Shaping a nanobody against ADP-ribosyl-(dinitrogen reductase) hydrolase

The surface this nanobody covers on ADP-ribosyl-(dinitrogen reductase) hydrolase from Pseudomonadota spans a helix near the end of the chain, neighboring strands and the loops around them. All structures and binding outcomes described here are computed predictions, not laboratory measurements.

Target sequence: MTQPQDNEPRFVISPKILAKLNEKHAVTEQEVIECFYNSDDGDDLEDTREQHQTLPPTLWFLAYTDKGRLLKVCFVFQEEKQTFYVKSAYEPNTAEITLFNALTGKDYYY

Starting nanobody: EVQLLESGGGEVQPGGSLRLSCAASGFLVSDYIMSWYRQAPGKQREWVSVILESGKTYYAESVKGRFTISRDNAKNTLYLQMSSLRAEDTAVYYCARIQPGEGFGWEISWGQGTLVTVKP

Predicted complex (target, then binder):
């Protein structure tokens, strides 16, 4: 895995979040990073629910890991630091796949 | 109590039309994302169409141009107008409400389904 250069994005998953991803969802940090590289940049959706309204906004997308596992990834991007702060990642359910495909025109499936 | 009750299914010849209805109670259809799914015998349930709170609509590629989702907020009812029906449209059709779940998730409430049969 190559390291980003000074002006390239960085990924942060706090130890508390990483522990939750591993224990609750069986999702590894490597899988989350793969999803960021495998996703289409223009397909990030904003989570507009009041409890998740942040500045910058919380965004989410679906992507496949390199081995083909479908994940939903929720994050905040801070442009000043060029950093993605991961909030959650887990296998999406039917509702989330429906919403993503309808809004983006993609054809993700499980 | 949230309830979704589909009606309007039946037998139809290829090329025919049907209108499915989903009477909702316990919530306002205008406040939620509403959707139609279908499940053919021996297959997984698949998405057909969705209408957002804003009224924007989206369709699965297999039904674009033939099916129209709509709602009547005064009657609190969701509709699926189906035309140019084909044998492959034979399925049980489900009304669905998509709502916020725990954390970052979304959840679905399902109706009981109504059977549409397109005779060969």
């Amino acid at each position: 895995m190559t390291q980003p250069q000074d002006n390239e994005p960085r990924f942060v998953i706090s130890p508390k979040i990483l522990a939750k991803l591993n224990e609750k969802h069986a999702v590894t940090e490597q899988e989350v990073i793969e999803c960021f590289y495998n996703s289409d940049d223009g397909d990030d959706l904003e989570d507009t629910r009041e409890q998740h309204q942040t500045l910058p906004p919380t965004l989410w997308f679906l992507a496949y890991t390199d081995k083909g596992r479908l994940l939903k990834v929720c994050f905040v991007f801070q442009e000043e630091k060029q950093t993605f702060y991961v909030k959650s990642a887990y296998e999406p359910n039917t509702a989330e796949i429906t919403l993503f495909n309808a809004l983006t025109g993609k054809d993700y499936y499980y | 109590e949230v309830q979704l009750l589909e009606s309007g299914g039946g037998e139809v010849q290829p090329g025919g039309s049907l209108r499915l209805s989903c009477a909702a109670s316990g919530f306002l259809v205008s406040d939620y994302i509403m959707s139609w799914y279908r499940q053919a015998p021996g297959k997984q349930r698949e998405w057909v169409s969705v209408i957002l709170e804003s009224g924007k609509t989206y369709y699965a590629e297999s039904v674009k141009g033939r099916f129209t989702i709509s709602r009547d907020n005064a009657k609190n009812t969701l509709y699926l107008q189906m035309s140019s029906l084909r044998a492959e449209d034979t399925a049980v059709y489900y009304c669905a409400r998509i709502q916020p779940g725990e954390g970052f998730g979304w959840e679905i409430s399902w109706g009981q389904g109504t059977l549409v049969t397109v005779k060969p």

Each trial makes replacements in the parent, meaning the best design so far. Replaced residues always belong to the binder, and the residues they contact belong to the target.

Problem: In the binder's third recognition loop, CDR3, Glu107 only grazes target Asn93 and Ala95. What does E107Y do?

Solution: Predicted binding is weaker, so the parent stays. Tyrosine merely brushes Ala95, apparently giving up a charge without finding useful packing.

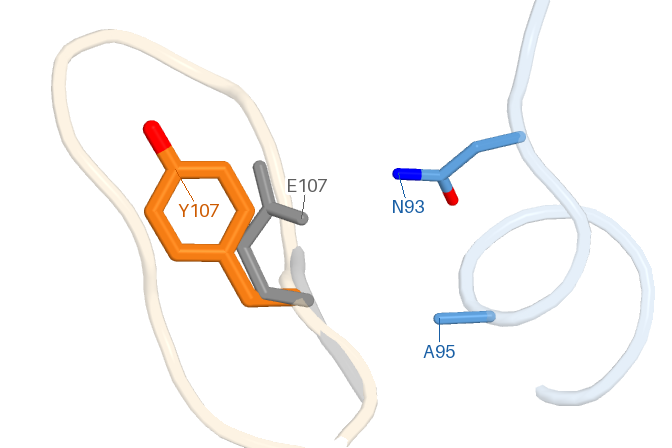
E107Y beside target Asn93 and Ala95, with the old side chain gray, the new one orange and target residues blue. Here and below, any dashes link polar atoms that lie close in one sampled model; a bond that most other predictions lack is treated as absent in the text.

Problem: In CDR3, the Gly103 backbone hydrogen-bonds to target His52, and that of Gly105 to Arg49 and Tyr90. Between them, Phe104 makes backbone bonds to Arg49, Lys72 and Tyr90 and nestles among His52, Thr58, Cys74, Lys87 and Ser88. How does G103S/F104S/G105Y fare?

Solution: The predicted loss is large, and no reliable binding arrangement emerges. Losing the phenyl ring is a plausible cause, though this trial cannot separate the replacements.

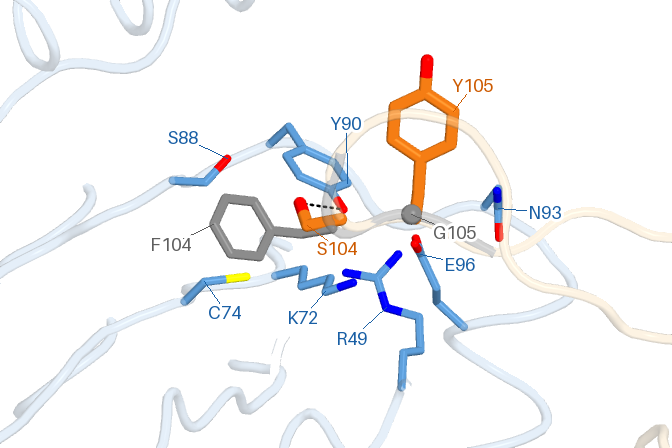
F104S and G105Y near target Arg49, Lys72, Cys74 and Tyr90.

Problem: Along CDR3, Pro100 rests on target Arg49, Gly103 bonds to His52, and Ile108 lies against Thr94 and Ala95. What follows from P100N/G103S/I108N?

Solution: Predicted affinity decreases sharply. The binder's placement becomes uncertain, perhaps because replacing proline and glycine reshapes the loop while asparagine removes nonpolar contact.

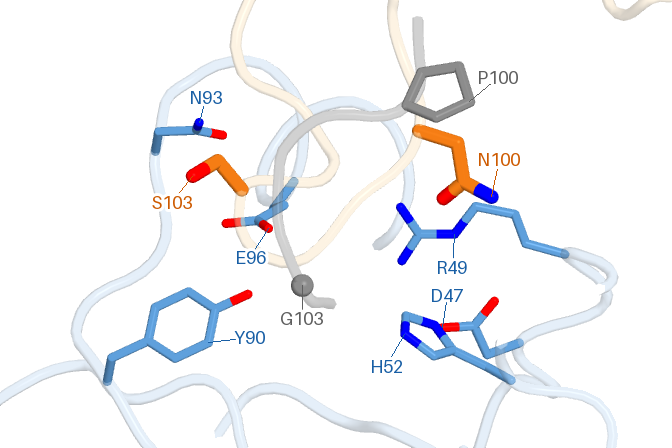
G103S and P100N overlaid on the parent's pose, near target Asp47, Arg49 and His52.

Problem: Val50 in CDR2 skims target Ala102, Phe104 sits against the strands, and Ile108 meets the helix. What is the effect of V50Y/F104I/I108N?

Solution: The calculation strongly disfavors it and yields no dependable pose. Branched isoleucine may substitute poorly for a flat ring, but either accompanying replacement could also hurt.

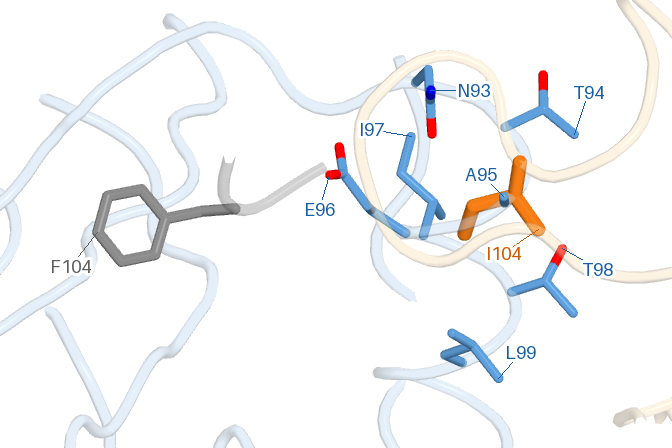
F104I overlaid on the parent's pose, with target Asn93 through Leu99.

Problem: Ile33 in CDR1 leans on target Leu99. Does I33L matter?

Solution: Predicted binding is far weaker, and the complex cannot be modelled with confidence. The contacts do not explain so large an effect from so similar a side chain.

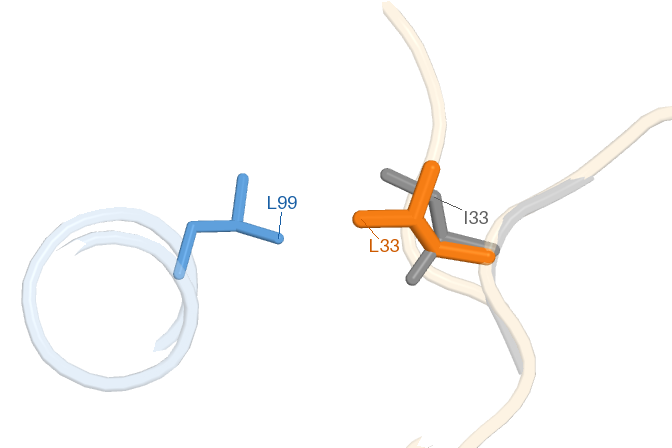
I33L overlaid on the parent's pose, beside target Leu99.

Problem: Gly103 bonds to target His52. Trp106, also in CDR3, lies against Arg49, Glu96 and Leu99, with backbone bonds to Asn93 and Glu96. What does G103D/W106Y bring?

Solution: Predicted affinity is about unchanged, and the parent stays. Asp103 forms a salt bridge with Lys20 and backbone bonds to Arg49 and His52. Tyr106 keeps the old contacts except Arg49. The effects may be small or may cancel.

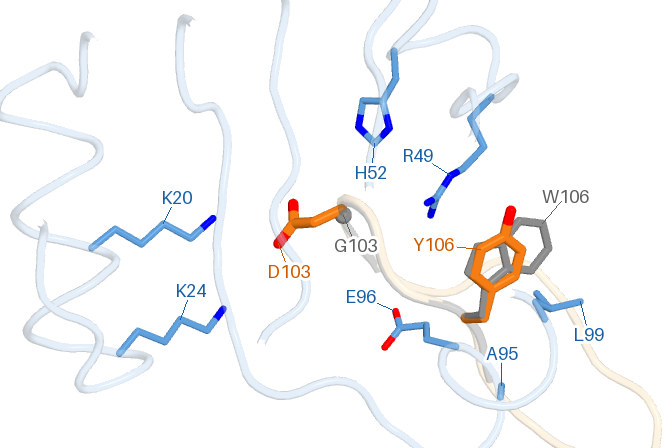
W106Y and G103D with target Lys20, Arg49, His52, Glu96 and Leu99.

Problem: Ile98 in CDR3 lightly touches target Ala95, Thr98 and Leu99, while Phe104 covers the strands and Trp106 reaches from Arg49 to the helix. How does I98W/F104E/W106Q compare?

Solution: There is a large predicted loss, without a trustworthy pose. Exchanging both interface rings for polar side chains probably removes important packing, though the bulk of Trp98 could contribute.

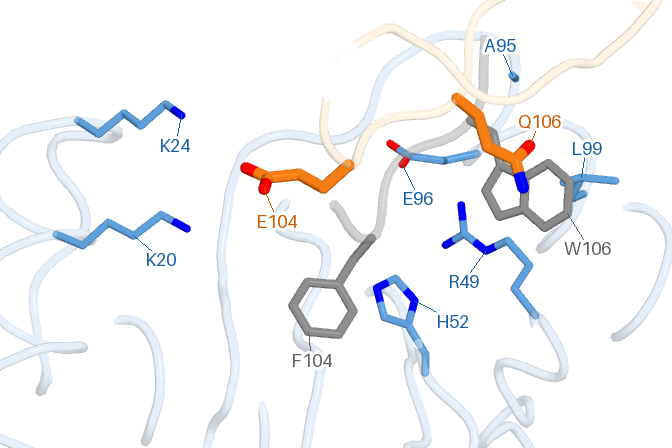
F104E and W106Q overlaid on the parent's pose, near target Arg49, His52 and Leu99.

Problem: Phe104 contacts the patch around target Thr58 and Cys74. What happens with F104G alone?

Solution: Predicted affinity falls steeply, and the binder has no well-defined placement. This isolates the phenylalanine, whose ring likely anchors the loop and steadies its backbone hydrogen bonds.

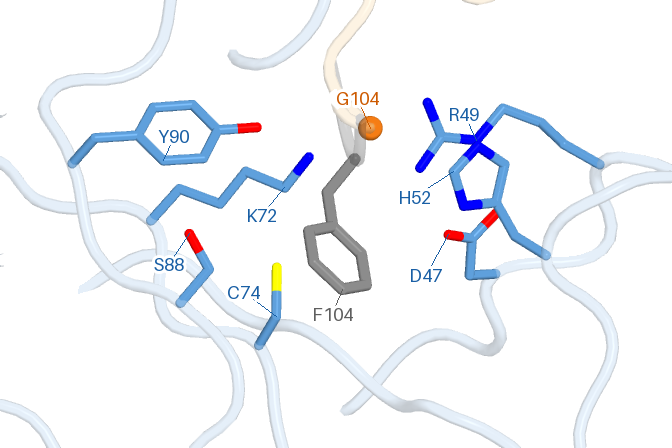
F104G with target Arg49, His52, Cys74, Ser88 and Tyr90.

Problem: Gly103 bonds to target His52, and Ile108 rests on Thr94 and Ala95. What comes of G103D/I108L?

Solution: Predicted binding is stronger, and this becomes the parent. Asp103 trades the His52 bond for a salt bridge with Lys20, while Leu108 keeps the same helix partners. Charge pairing, a better leucine fit or both could be responsible.

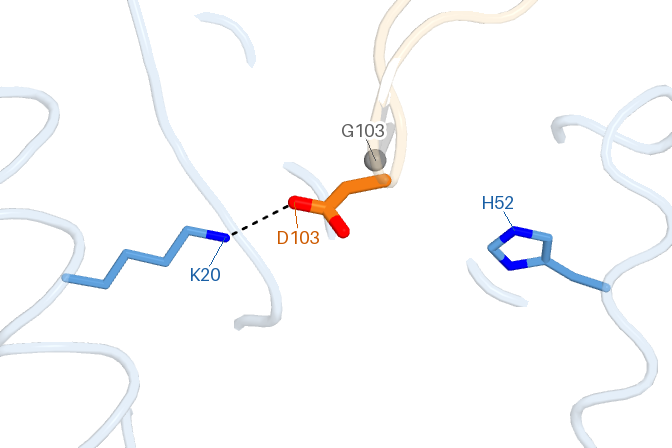
G103D with target Lys20 and His52.

Problem: Asp31 in CDR1 has no lasting target contact, whereas Trp106 meets Arg49, Glu96 and Leu99. What does D31Q/W106N do?

Solution: It is heavily disfavored by the calculation. Gln31 remains unengaged, and Asn106 keeps the backbone bonds but packs only against Glu96. Lost ring contact probably outweighs additions elsewhere, including a salt bridge from binder Glu102 to target Lys24.

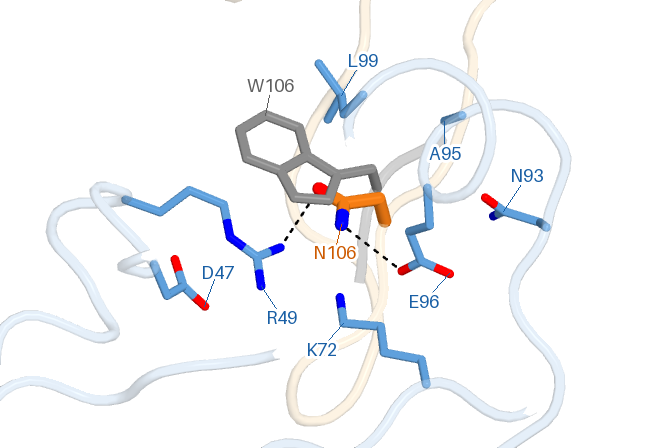
W106N near target Arg49, Asn93, Glu96 and Leu99.

Problem: Trp106 still spans target Arg49, Glu96 and Leu99. How does W106Y fare alone?

Solution: Predicted binding holds roughly level, so the parent keeps tryptophan. Tyrosine loses Arg49 but retains Glu96, Leu99 and the backbone bonds, suggesting that a smaller ring suffices. This variant differs from the earlier G103D/W106Y design only by I108L, which hints that leucine contributes to the parent's predicted gain.

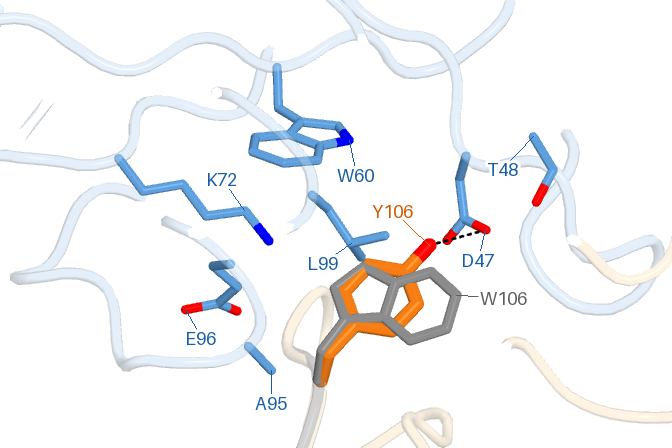
W106Y near target Trp60, Glu96 and Leu99.

Problem: In this parent, Gly105 makes only glancing contact with target Lys72, Tyr90 and Glu96. What follows from G105R?

Solution: Predicted affinity increases, and the replacement is carried forward. Arg105 lies along Tyr90, hydrogen-bonds to the Glu91 backbone and forms a salt bridge with Glu96, while its own backbone bonds to Arg49 and Tyr90. Its long stem and positive tip appear well matched to an aromatic ring beside an acid.

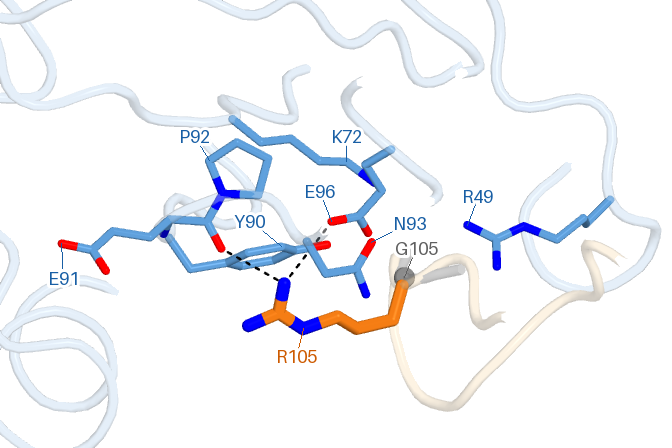
G105R with target Arg49, Tyr90, Glu91 and Glu96.

Problem: Ile98 now rests on target Leu99, binder Gln99 has no stable partner, and Trp106 touches Arg49, Glu96 and Leu99. What is the effect of I98F/Q99S/W106Y?

Solution: A predicted gain makes this the parent. Phe98 covers Ala95 and Leu99, Ser99 stays free, and Tyr106 adds Trp60 to the old contacts. Binder Glu53, Glu102 and Asp103 gain links to target Thr48, Lys24 and His25 respectively, while framework Tyr37 releases target Thr94 and Thr98. Fuller aromatic packing may help, but no single replacement can claim the credit.

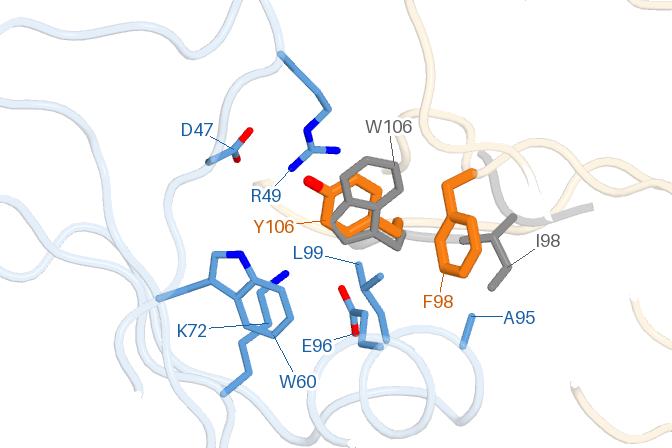
W106Y and I98F with target Arg49, Trp60, Ala95 and Leu99.

Problem: Phe98 covers target Ala95 and Leu99, and Tyr106 sits among Arg49, Trp60, Glu96 and Leu99. How does F98I/Y106R compare?

Solution: Predicted binding weakens. Ile98 keeps the same partners, but Arg106 loses Trp60 and brings positive charge close to Arg49, so repulsion is a likely contributor. The recent links to Thr48, Lys24 and His25 also vanish as binder Tyr37 regains its contacts.

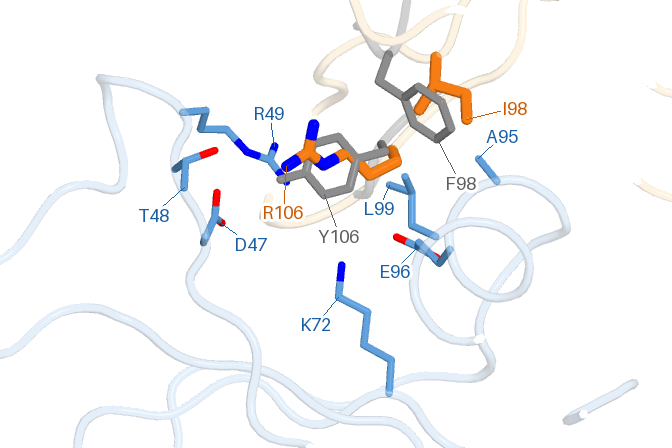
Y106R and F98I near target Arg49, Ala95, Glu96 and Leu99.

Problem: Ile33 still leans on target Leu99. What does I33Y bring?

Solution: Predicted affinity hardly moves, and isoleucine stays. Tyrosine also rests on Leu99, so there seems to be room for a ring, although leucine fares badly here in the starting design.

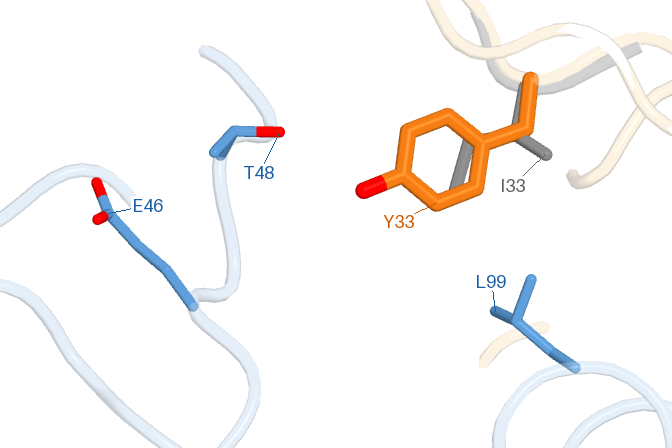
I33Y with target Glu46, Thr48 and Leu99.

Problem: Tyr58 in CDR2 covers target Ala102 and Leu103, and Phe98 meets Ala95 and Leu99. Binder Asp103 pairs with Lys20, hydrogen-bonds to His25 and Ser88, and touches Tyr90. What comes of Y58M/F98Y/D103L?

Solution: The result is a predicted loss. Tyr98 preserves its packing, but Met58 scarcely reaches the helix and the new leucine retains only Tyr90. The bridge from binder Glu102 to Lys24 also disappears. Lost polar bonds and thinner helix coverage may both matter.

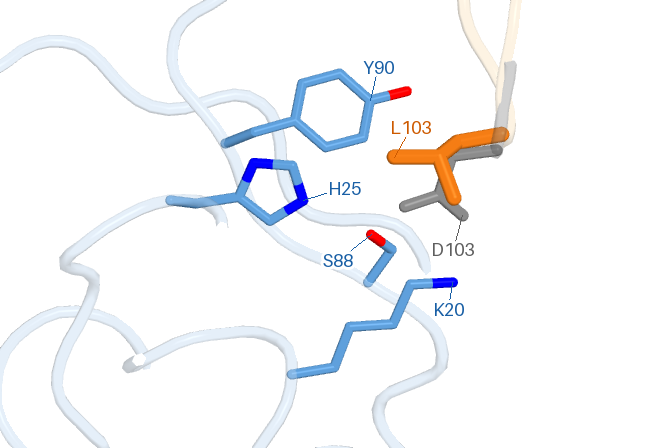
D103L with target Lys20, His25, Ser88 and Tyr90.

Problem: Ile33 touches target Leu99, Phe104 lies on the strands, and Tyr106 meets Arg49, Trp60, Glu96 and Leu99. What happens with I33R/F104Y/Y106S?

Solution: Predicted binding is much weaker, so the parent stays. Arg33 keeps Leu99 and bonds to the Glu46 backbone. Tyr104 retains the strand packing but loses its backbone bond to Arg49, and Ser106 keeps only backbone bonds. The missing ring at 106 is a plausible cause, though the other replacements may share responsibility.

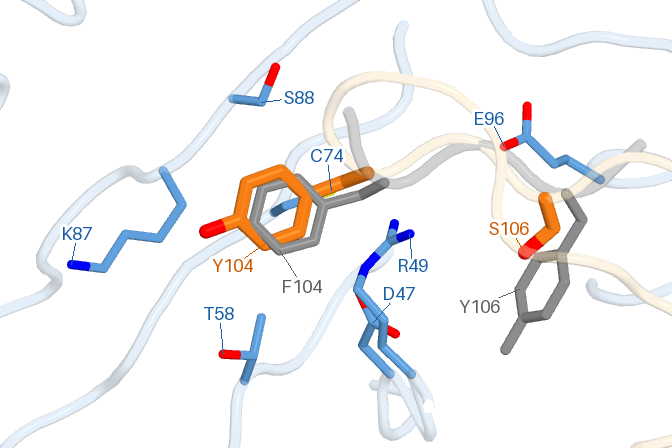
F104Y and Y106S near target Arg49, Thr58, Cys74 and Glu96.

The best design overall carries I98F/Q99S/G103D/G105R/W106Y/I108L. Its predicted binding is far stronger than that of the start, and its interface is modelled with confidence.

Final nanobody: EVQLLESGGGEVQPGGSLRLSCAASGFLVSDYIMSWYRQAPGKQREWVSVILESGKTYYAESVKGRFTISRDNAKNTLYLQMSSLRAEDTAVYYCARFSPGEDFRYELSWGQGTLVTVKP

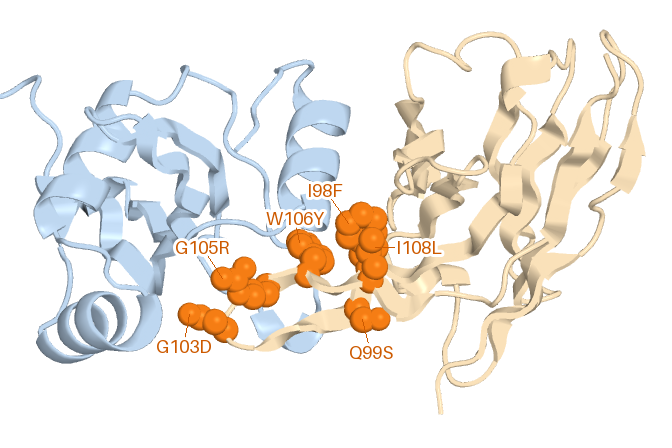
The whole final complex, with the target pale blue, the binder pale orange and side chains that differ from the start as orange spheres.

Against this target, the predictions favor a CDR3 that combines aromatic packing with matched charges. They favor phenylalanine at binder position 104 against the strands, and tyrosine or tryptophan at 106 beside target Glu96 and Leu99, with backbone hydrogen bonds securing this stretch. Arginine at 105 gives the clearest individual predicted gain, engaging target Tyr90 and Glu96, while acids at 102 and 103 complement target Lys24 and Lys20.

Along the target helix, the favored design offers nonpolar surface from Ile33, Trp47, Leu52, Tyr58, Phe98 and Leu108. The calculations argue against leucine at 33, tyrosine at 107 and removing the ring at 104. On the less direct evidence of combined replacements, they also disfavor small polar or positive side chains at 106, and giving up Asp103 together with Tyr58.